Researcher: The target is a pYEATS domain-containing protein from Flavobacteriaceae.

Target sequence, possibly a single domain: MKATRFKINKGFENYNISQSYEYIGDDYWDWAVWIEAKKEDLEKIEFVTYNLHHTFINPVRVIKDRESKFKLETSGWGTFTIYAILTFTNNTIIQLEHELELEYPKKTLKSTKKK

Starting binder: DSEFARLVRAAIYEAKDAQEQEAYVRKLHRAMRDPANKARVEAAVQPVYDELARSPEGRRIVDALAEMRRTPPGRYEAIPYVLHAYRVLNGLPQ

Modeller: All structures and effects of substitutions here are inferred from computed predictions, not measured.

Researcher: Could A18V/E22S boost the binder's affinity for the target?

Modeller: No, predicted binding falls sharply. Binder Ala18 only grazes target Asn58, whereas binder Glu22 forms a salt bridge with target Arg61 and a hydrogen bond to Thr74. The mutant has no reliable placement. Short, neutral serine probably cannot replace glutamate, though valine may share the blame.

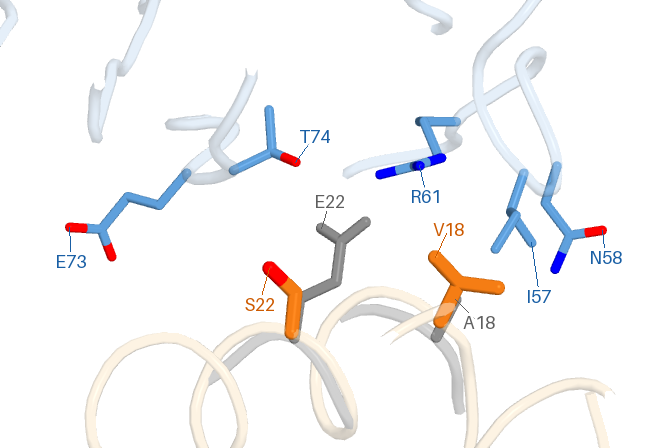
A18V/E22S overlaid on the earlier pose near target Asn58, Arg61 and Thr74, with old side chains gray, new ones orange and target residues blue. Here and below, any dashes link polar atoms that lie close in one sampled model; the text follows the consensus of the predictions, so the two can differ.

Researcher: Does F4Y/E77Q help or hurt?

Modeller: It helps predicted binding, and this mutant becomes the incumbent. Binder position 4 makes no steady target contact either way. In helix 5, Glu77 rests against target Tyr28 and Trp77, hydrogen-bonding to the tryptophan; Gln77 still touches that ring but bonds to Tyr28. A neutral amide may suit this aromatic patch better, although the substitutions are not separated.

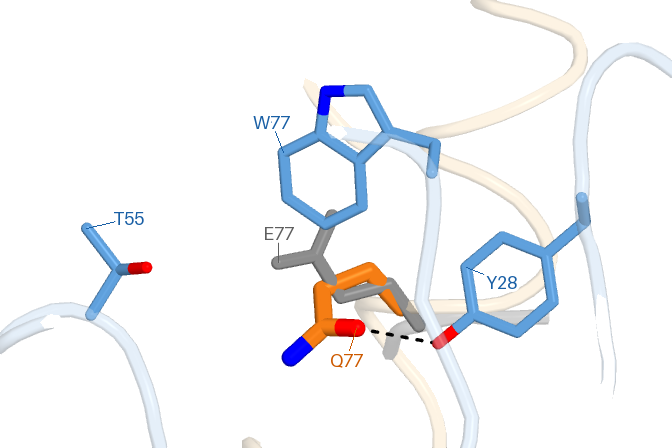
E77Q beside target Tyr28, Thr55 and Trp77.

Researcher: Would A18D/Q77E be worth keeping?

Modeller: No, predicted binding declines steeply, with no dependable pose. In the incumbent, Ala18 lies against target Asn58 and Gln77 bonds to target Tyr28. Since the starting binder docks with Glu77, suspicion falls more on the new negative charge at 18.

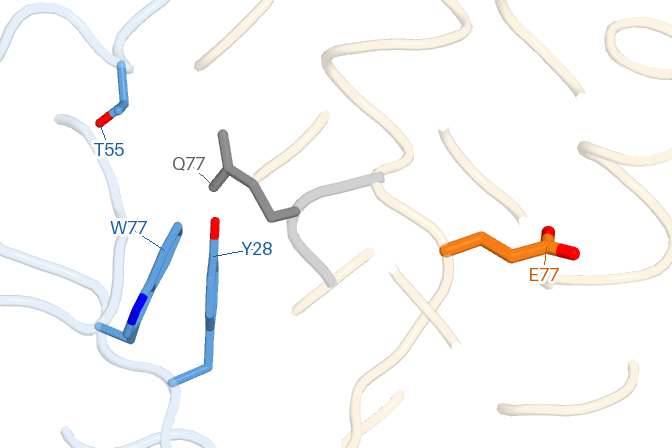
Q77E overlaid on the earlier pose near target Tyr28 and Trp77.

Researcher: How would you describe the impact of A18Q/Q19N?

Modeller: Positive, by prediction, and both join the incumbent. In helix 2, Ala18 touches only target Asn58; the longer Gln18 spans Ile57, Asn58 and Arg61 and hydrogen-bonds to Asn58. Shortening binder Gln19 to asparagine trades packing against target Arg61 and Ile63 for a hydrogen bond to Arg61. Either newly placed amide could account for the gain.

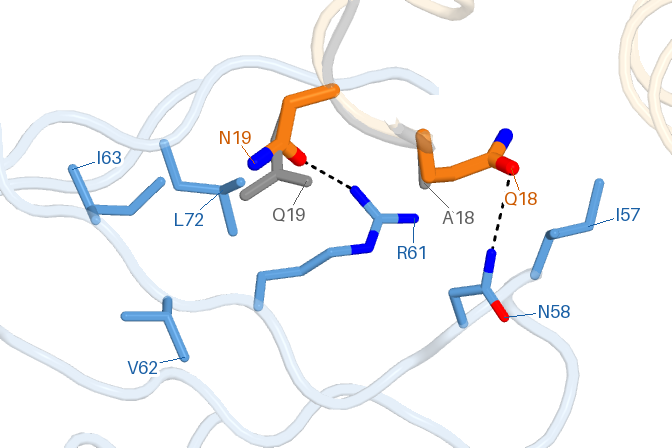
A18Q/Q19N with target Ile57, Asn58, Arg61 and Ile63.

Researcher: Does the K38R/P72Q mutant retain less affinity than the incumbent?

Modeller: Yes, far less is predicted. Binder Lys38 and Pro72 both meet target Asp26, through a salt bridge and packing respectively. The mutant cannot be placed with confidence. Arginine preserves the charge, so losing proline's rigidity beside this target loop may be the greater disturbance.

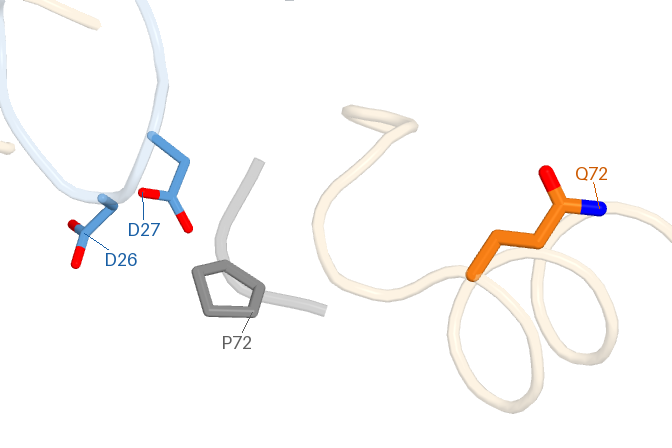
P72Q overlaid on the earlier pose near target Asp26 and Asp27.

Researcher: After H29L/K38R, does binding go down?

Modeller: Yes, modelled binding drops a long way. Binder His29 touches target Ile24 and Tyr28, while Leu29 keeps only Tyr28. Binder Arg38 preserves the salt bridge to target Asp26. Elsewhere, binder Glu22 gains packing against target Thr74, but binder Asn19, Arg26 and Gln94 lose hydrogen bonds, suggesting a wider shift in fit.

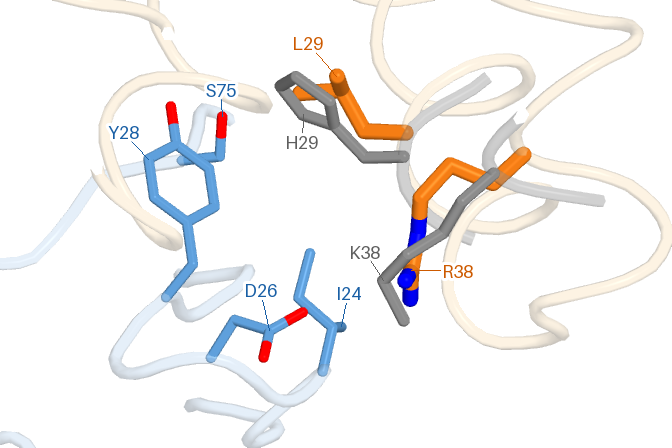
H29L/K38R with target Ile24, Asp26 and Tyr28.

Researcher: Could N19Q/R30I strengthen binding?

Modeller: No, it is expected to weaken it greatly, and no trustworthy pose emerges. Binder Asn19 bonds to target Arg61, and binder Arg30 forms salt bridges with the target's Glu22 and Asp30. Earlier designs accommodate Gln19, so the likelier problem is hydrophobic isoleucine facing two acids.

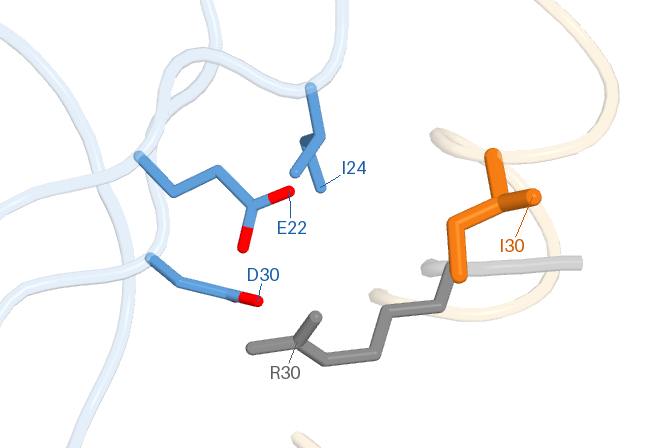
R30I with target Glu22, Ile24 and Asp30.

Researcher: Is E22N/R30E a help or a hindrance?

Modeller: A major hindrance to predicted binding, leaving the docking uncertain. Asparagine removes the charge that pairs binder Glu22 with target Arg61. Glutamate reverses the charge of binder Arg30, plausibly repelling target Glu22 and Asp30.

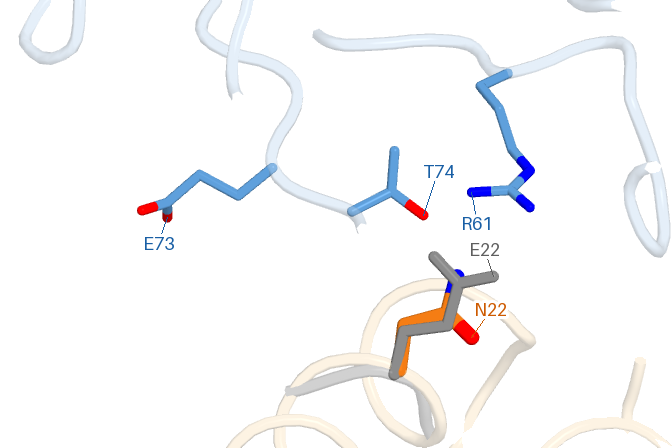
E22N overlaid on the earlier pose near target Arg61 and Thr74.

Researcher: If R26N/Y76I were adopted, would it earn its place?

Modeller: No, computed binding declines severely, without a settled pose. Binder Arg26 contacts target Asp30 and holds Glu73 by a salt bridge and a hydrogen bond to its backbone. Binder Tyr76 covers target Ile24, Asp26 and Tyr28, hydrogen-bonding to Asp26. Asparagine lacks the reach and charge, isoleucine the ring and hydroxyl; either loss could matter.

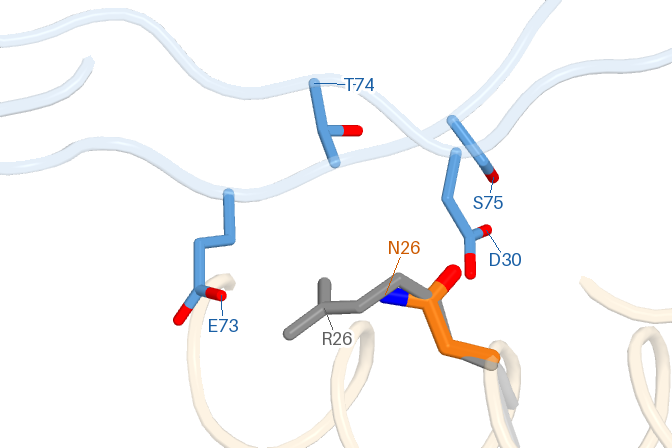
R26N overlaid on the earlier pose near target Asp30 and Glu73.

Researcher: What impact does Q18L/Q94Y have?

Modeller: A strongly negative one, as modelled. Binder Leu18 keeps glutamine's packing against target Ile57, Asn58 and Arg61, but loses its hydrogen bond to Asn58. The backbone bond from binder Gln94 to that same asparagine disappears with tyrosine, and binder Asn19 loses its bond to target Arg61. Packing alone seems insufficient on this largely polar patch.

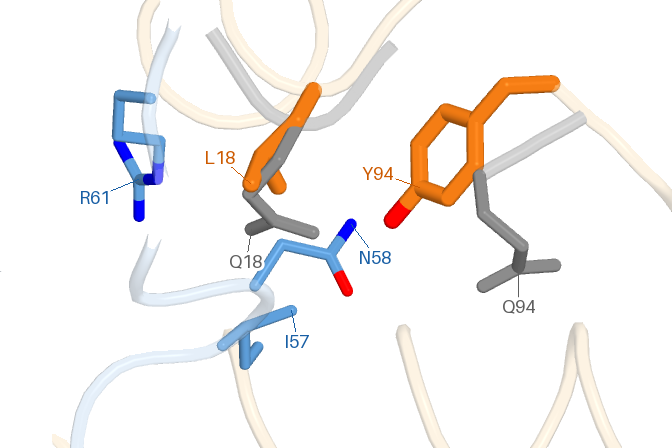
Q18L/Q94Y with target Ile57, Asn58 and Arg61.

Researcher: Does N19I/Y76R leave less affinity than the incumbent has?

Modeller: Yes, much less is expected, and the binder's placement is unresolved. Isoleucine's side chain cannot reproduce binder Asn19's hydrogen bond to target Arg61. Arginine at binder position 76 could in principle pair with target Asp26, but may replace the ring poorly against Ile24 and Tyr28.

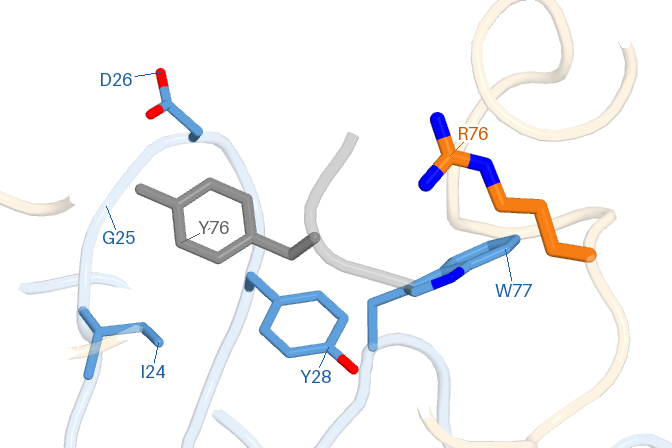
Y76R overlaid on the earlier pose near target Ile24, Asp26 and Tyr28.

Researcher: With P72I/Q94R, does binding fall?

Modeller: Yes, predicted binding falls heavily, with no convincing arrangement of the complex. Binder Pro72 sits against target Asp26, while binder Gln94 bonds to target Asn58 through its backbone. Arginine has that backbone too, which might implicate the lost proline, but the Tyr94 mutant shows that this bond can be lost anyway.

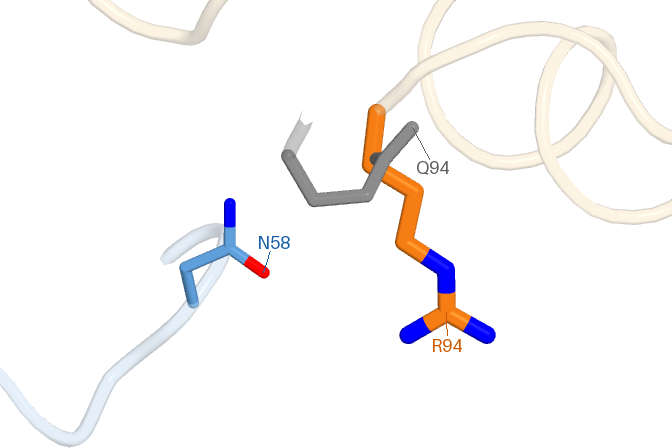
Q94R beside target Asn58.

Researcher: Could Q18N/R60E boost affinity?

Modeller: No, a large reduction is predicted. Binder Asn18 touches only target Asn58, giving up glutamine's hydrogen bond and its contacts with Ile57 and Arg61. Binder Asn19 and Gln94 also lose hydrogen bonds. The amide probably needs glutamine's extra length. Binder position 60 has no steady target contact, though reversing its charge could act indirectly.

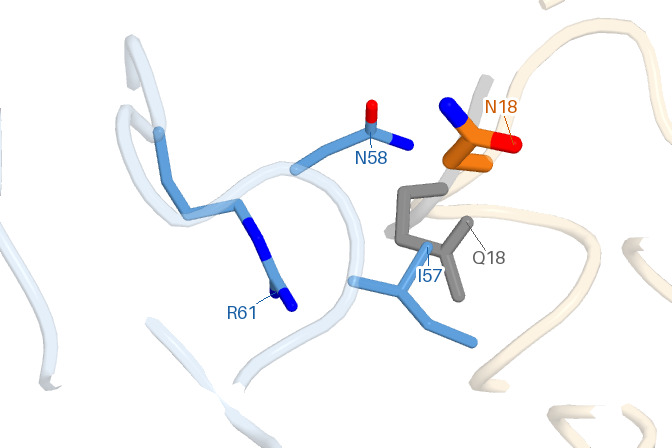
Q18N with target Ile57, Asn58 and Arg61.

Researcher: Does R33L/K38Y help or hurt?

Modeller: It hurts predicted binding. Binder Leu33 keeps arginine's contact with target Ile24 but loses the salt bridge to target Glu22. Binder Tyr38 gives up lysine's bridge to target Asp26 and finds no steady partner. Binder Gln18 also loses its bond to target Asn58, and binder Pro73 its contact with target Trp77. These target acids appear to favor positive partners.

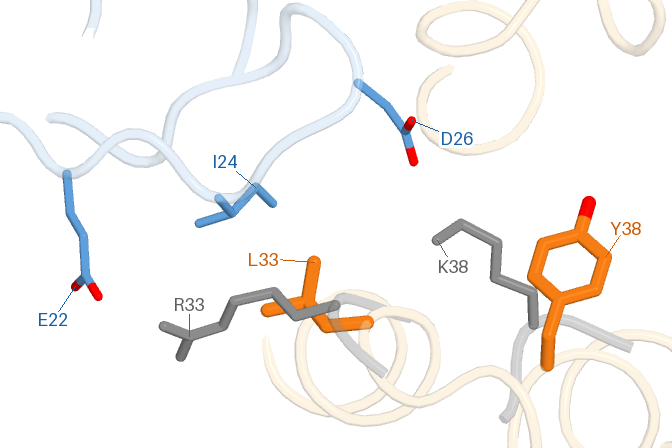
R33L/K38Y with target Glu22, Ile24 and Asp26.

Researcher: Would R26N/K38R be worth adopting?

Modeller: No, modelled binding declines sharply. Binder Asn26 still touches target Asp30 but loses all of arginine's hold on Glu73, and binder Gln18 loses its bond to target Asn58. Binder Arg38 again bridges to target Asp26, which points toward position 26. Still, every mutant containing K38R fares badly, so it cannot be assumed harmless.

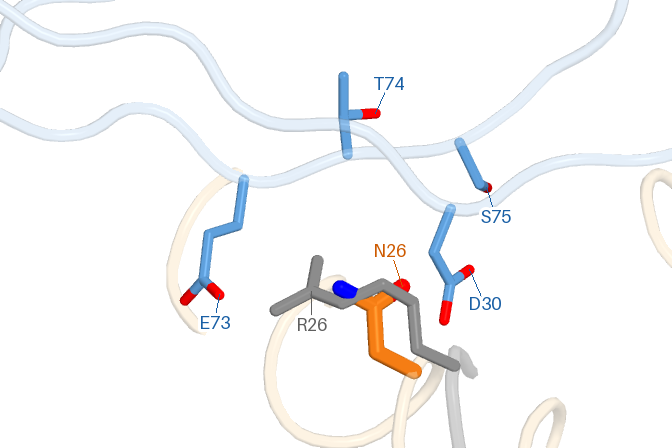
R26N with target Asp30 and Glu73.

Researcher: How would you describe the effect of E22G/R26Q?

Modeller: Very negative, according to the prediction. Binder Gly22 loses glutamate's links to target Arg61 and Thr74, while binder Gln26 lets go of target Glu73 and merely brushes Asp30. Hydrogen bonds from binder Asn19 and Gln94 vanish too. Two neighboring charge pairs are gone, and glycine may also loosen helix 2.

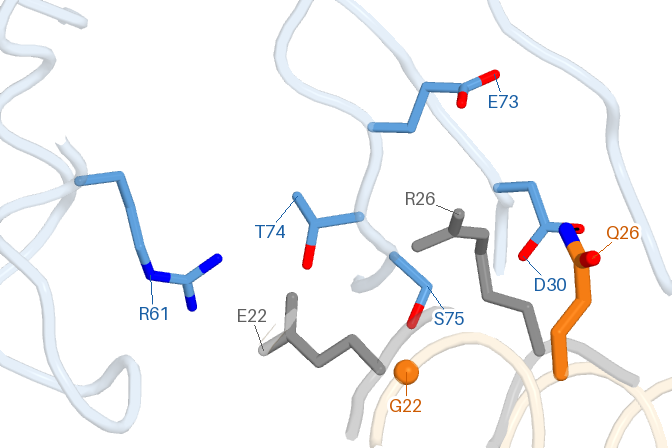
E22G/R26Q with target Asp30, Arg61, Glu73 and Thr74.

Researcher: Does the E22L/R30Y mutant retain less affinity?

Modeller: Yes, its computed affinity is far lower, and no reliable pose remains. Leucine cannot form binder Glu22's salt bridge to target Arg61, nor tyrosine those from binder Arg30 to target Glu22 and Asp30. Bulk seems a poor replacement for complementary charge.

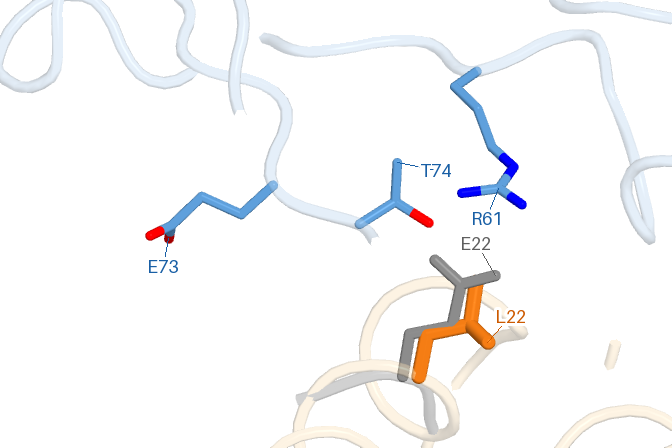
E22L overlaid on the earlier pose near target Arg61 and Thr74.

Researcher: After N19R/P72Y, does binding go down?

Modeller: Yes, predicted binding goes down greatly, and the docking is unclear. Replacing binder Asn19 with arginine puts a positive charge near its former hydrogen-bond partner, target Arg61. Tyrosine may also crowd target Asp26, where the binder's compact Pro72 fits.

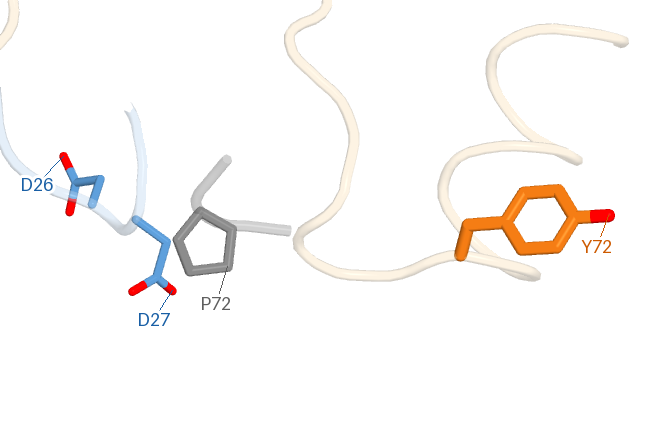
P72Y overlaid on the earlier pose near target Asp26 and Asp27.

Researcher: Which design is best overall?

Modeller: The incumbent carrying F4Y/A18Q/Q19N/E77Q. It is predicted to bind far better than the start, with a confidently modelled interface.

Final sequence: DSEYARLVRAAIYEAKDQNEQEAYVRKLHRAMRDPANKARVEAAVQPVYDELARSPEGRRIVDALAEMRRTPPGRYQAIPYVLHAYRVLNGLPQ

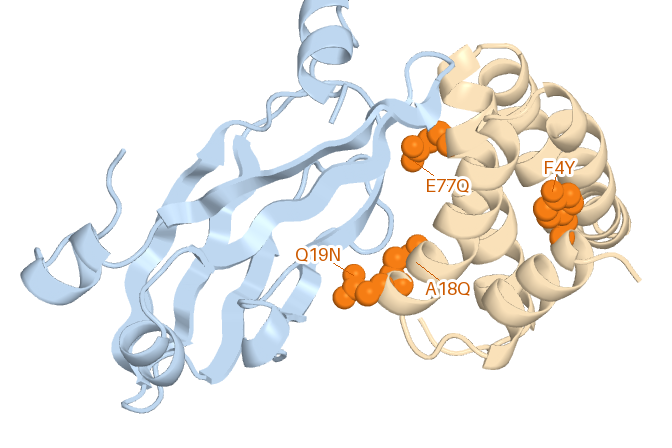
The final complex, with the target pale blue, the binder pale orange and the side chains of F4Y/A18Q/Q19N/E77Q as orange spheres.

Researcher: What does this target want from a binder?

Modeller: The predictions favor matched charges along helix 2: binder Glu22 for target Arg61, binder Arg26 for target Glu73, binder Arg30 for target Glu22 and Asp30, and binder Arg33 also for target Glu22. From helix 3, Lys38 pairs with target Asp26. Amides of suitable length, binder Gln18 and Asn19, supply hydrogen bonds to target Asn58 and Arg61.

Around target Ile24, Asp26, Tyr28 and Trp77, the favored design presents the rings of His29, Pro72, Pro73 and Tyr76, plus neutral Gln77. Binder Tyr81 and His84 cover target Ile57, although they, like Pro73, are never varied. Binder Gln94 adds a backbone bond to target Asn58.

The predictions discourage neutralizing or reversing those charges, exchanging the amides at 18 and 19 for hydrophobic side chains, shortening Gln18, and replacing the rings at binder positions 29, 72 and 76. Because every mutant carries two substitutions, each single-position preference remains an inference.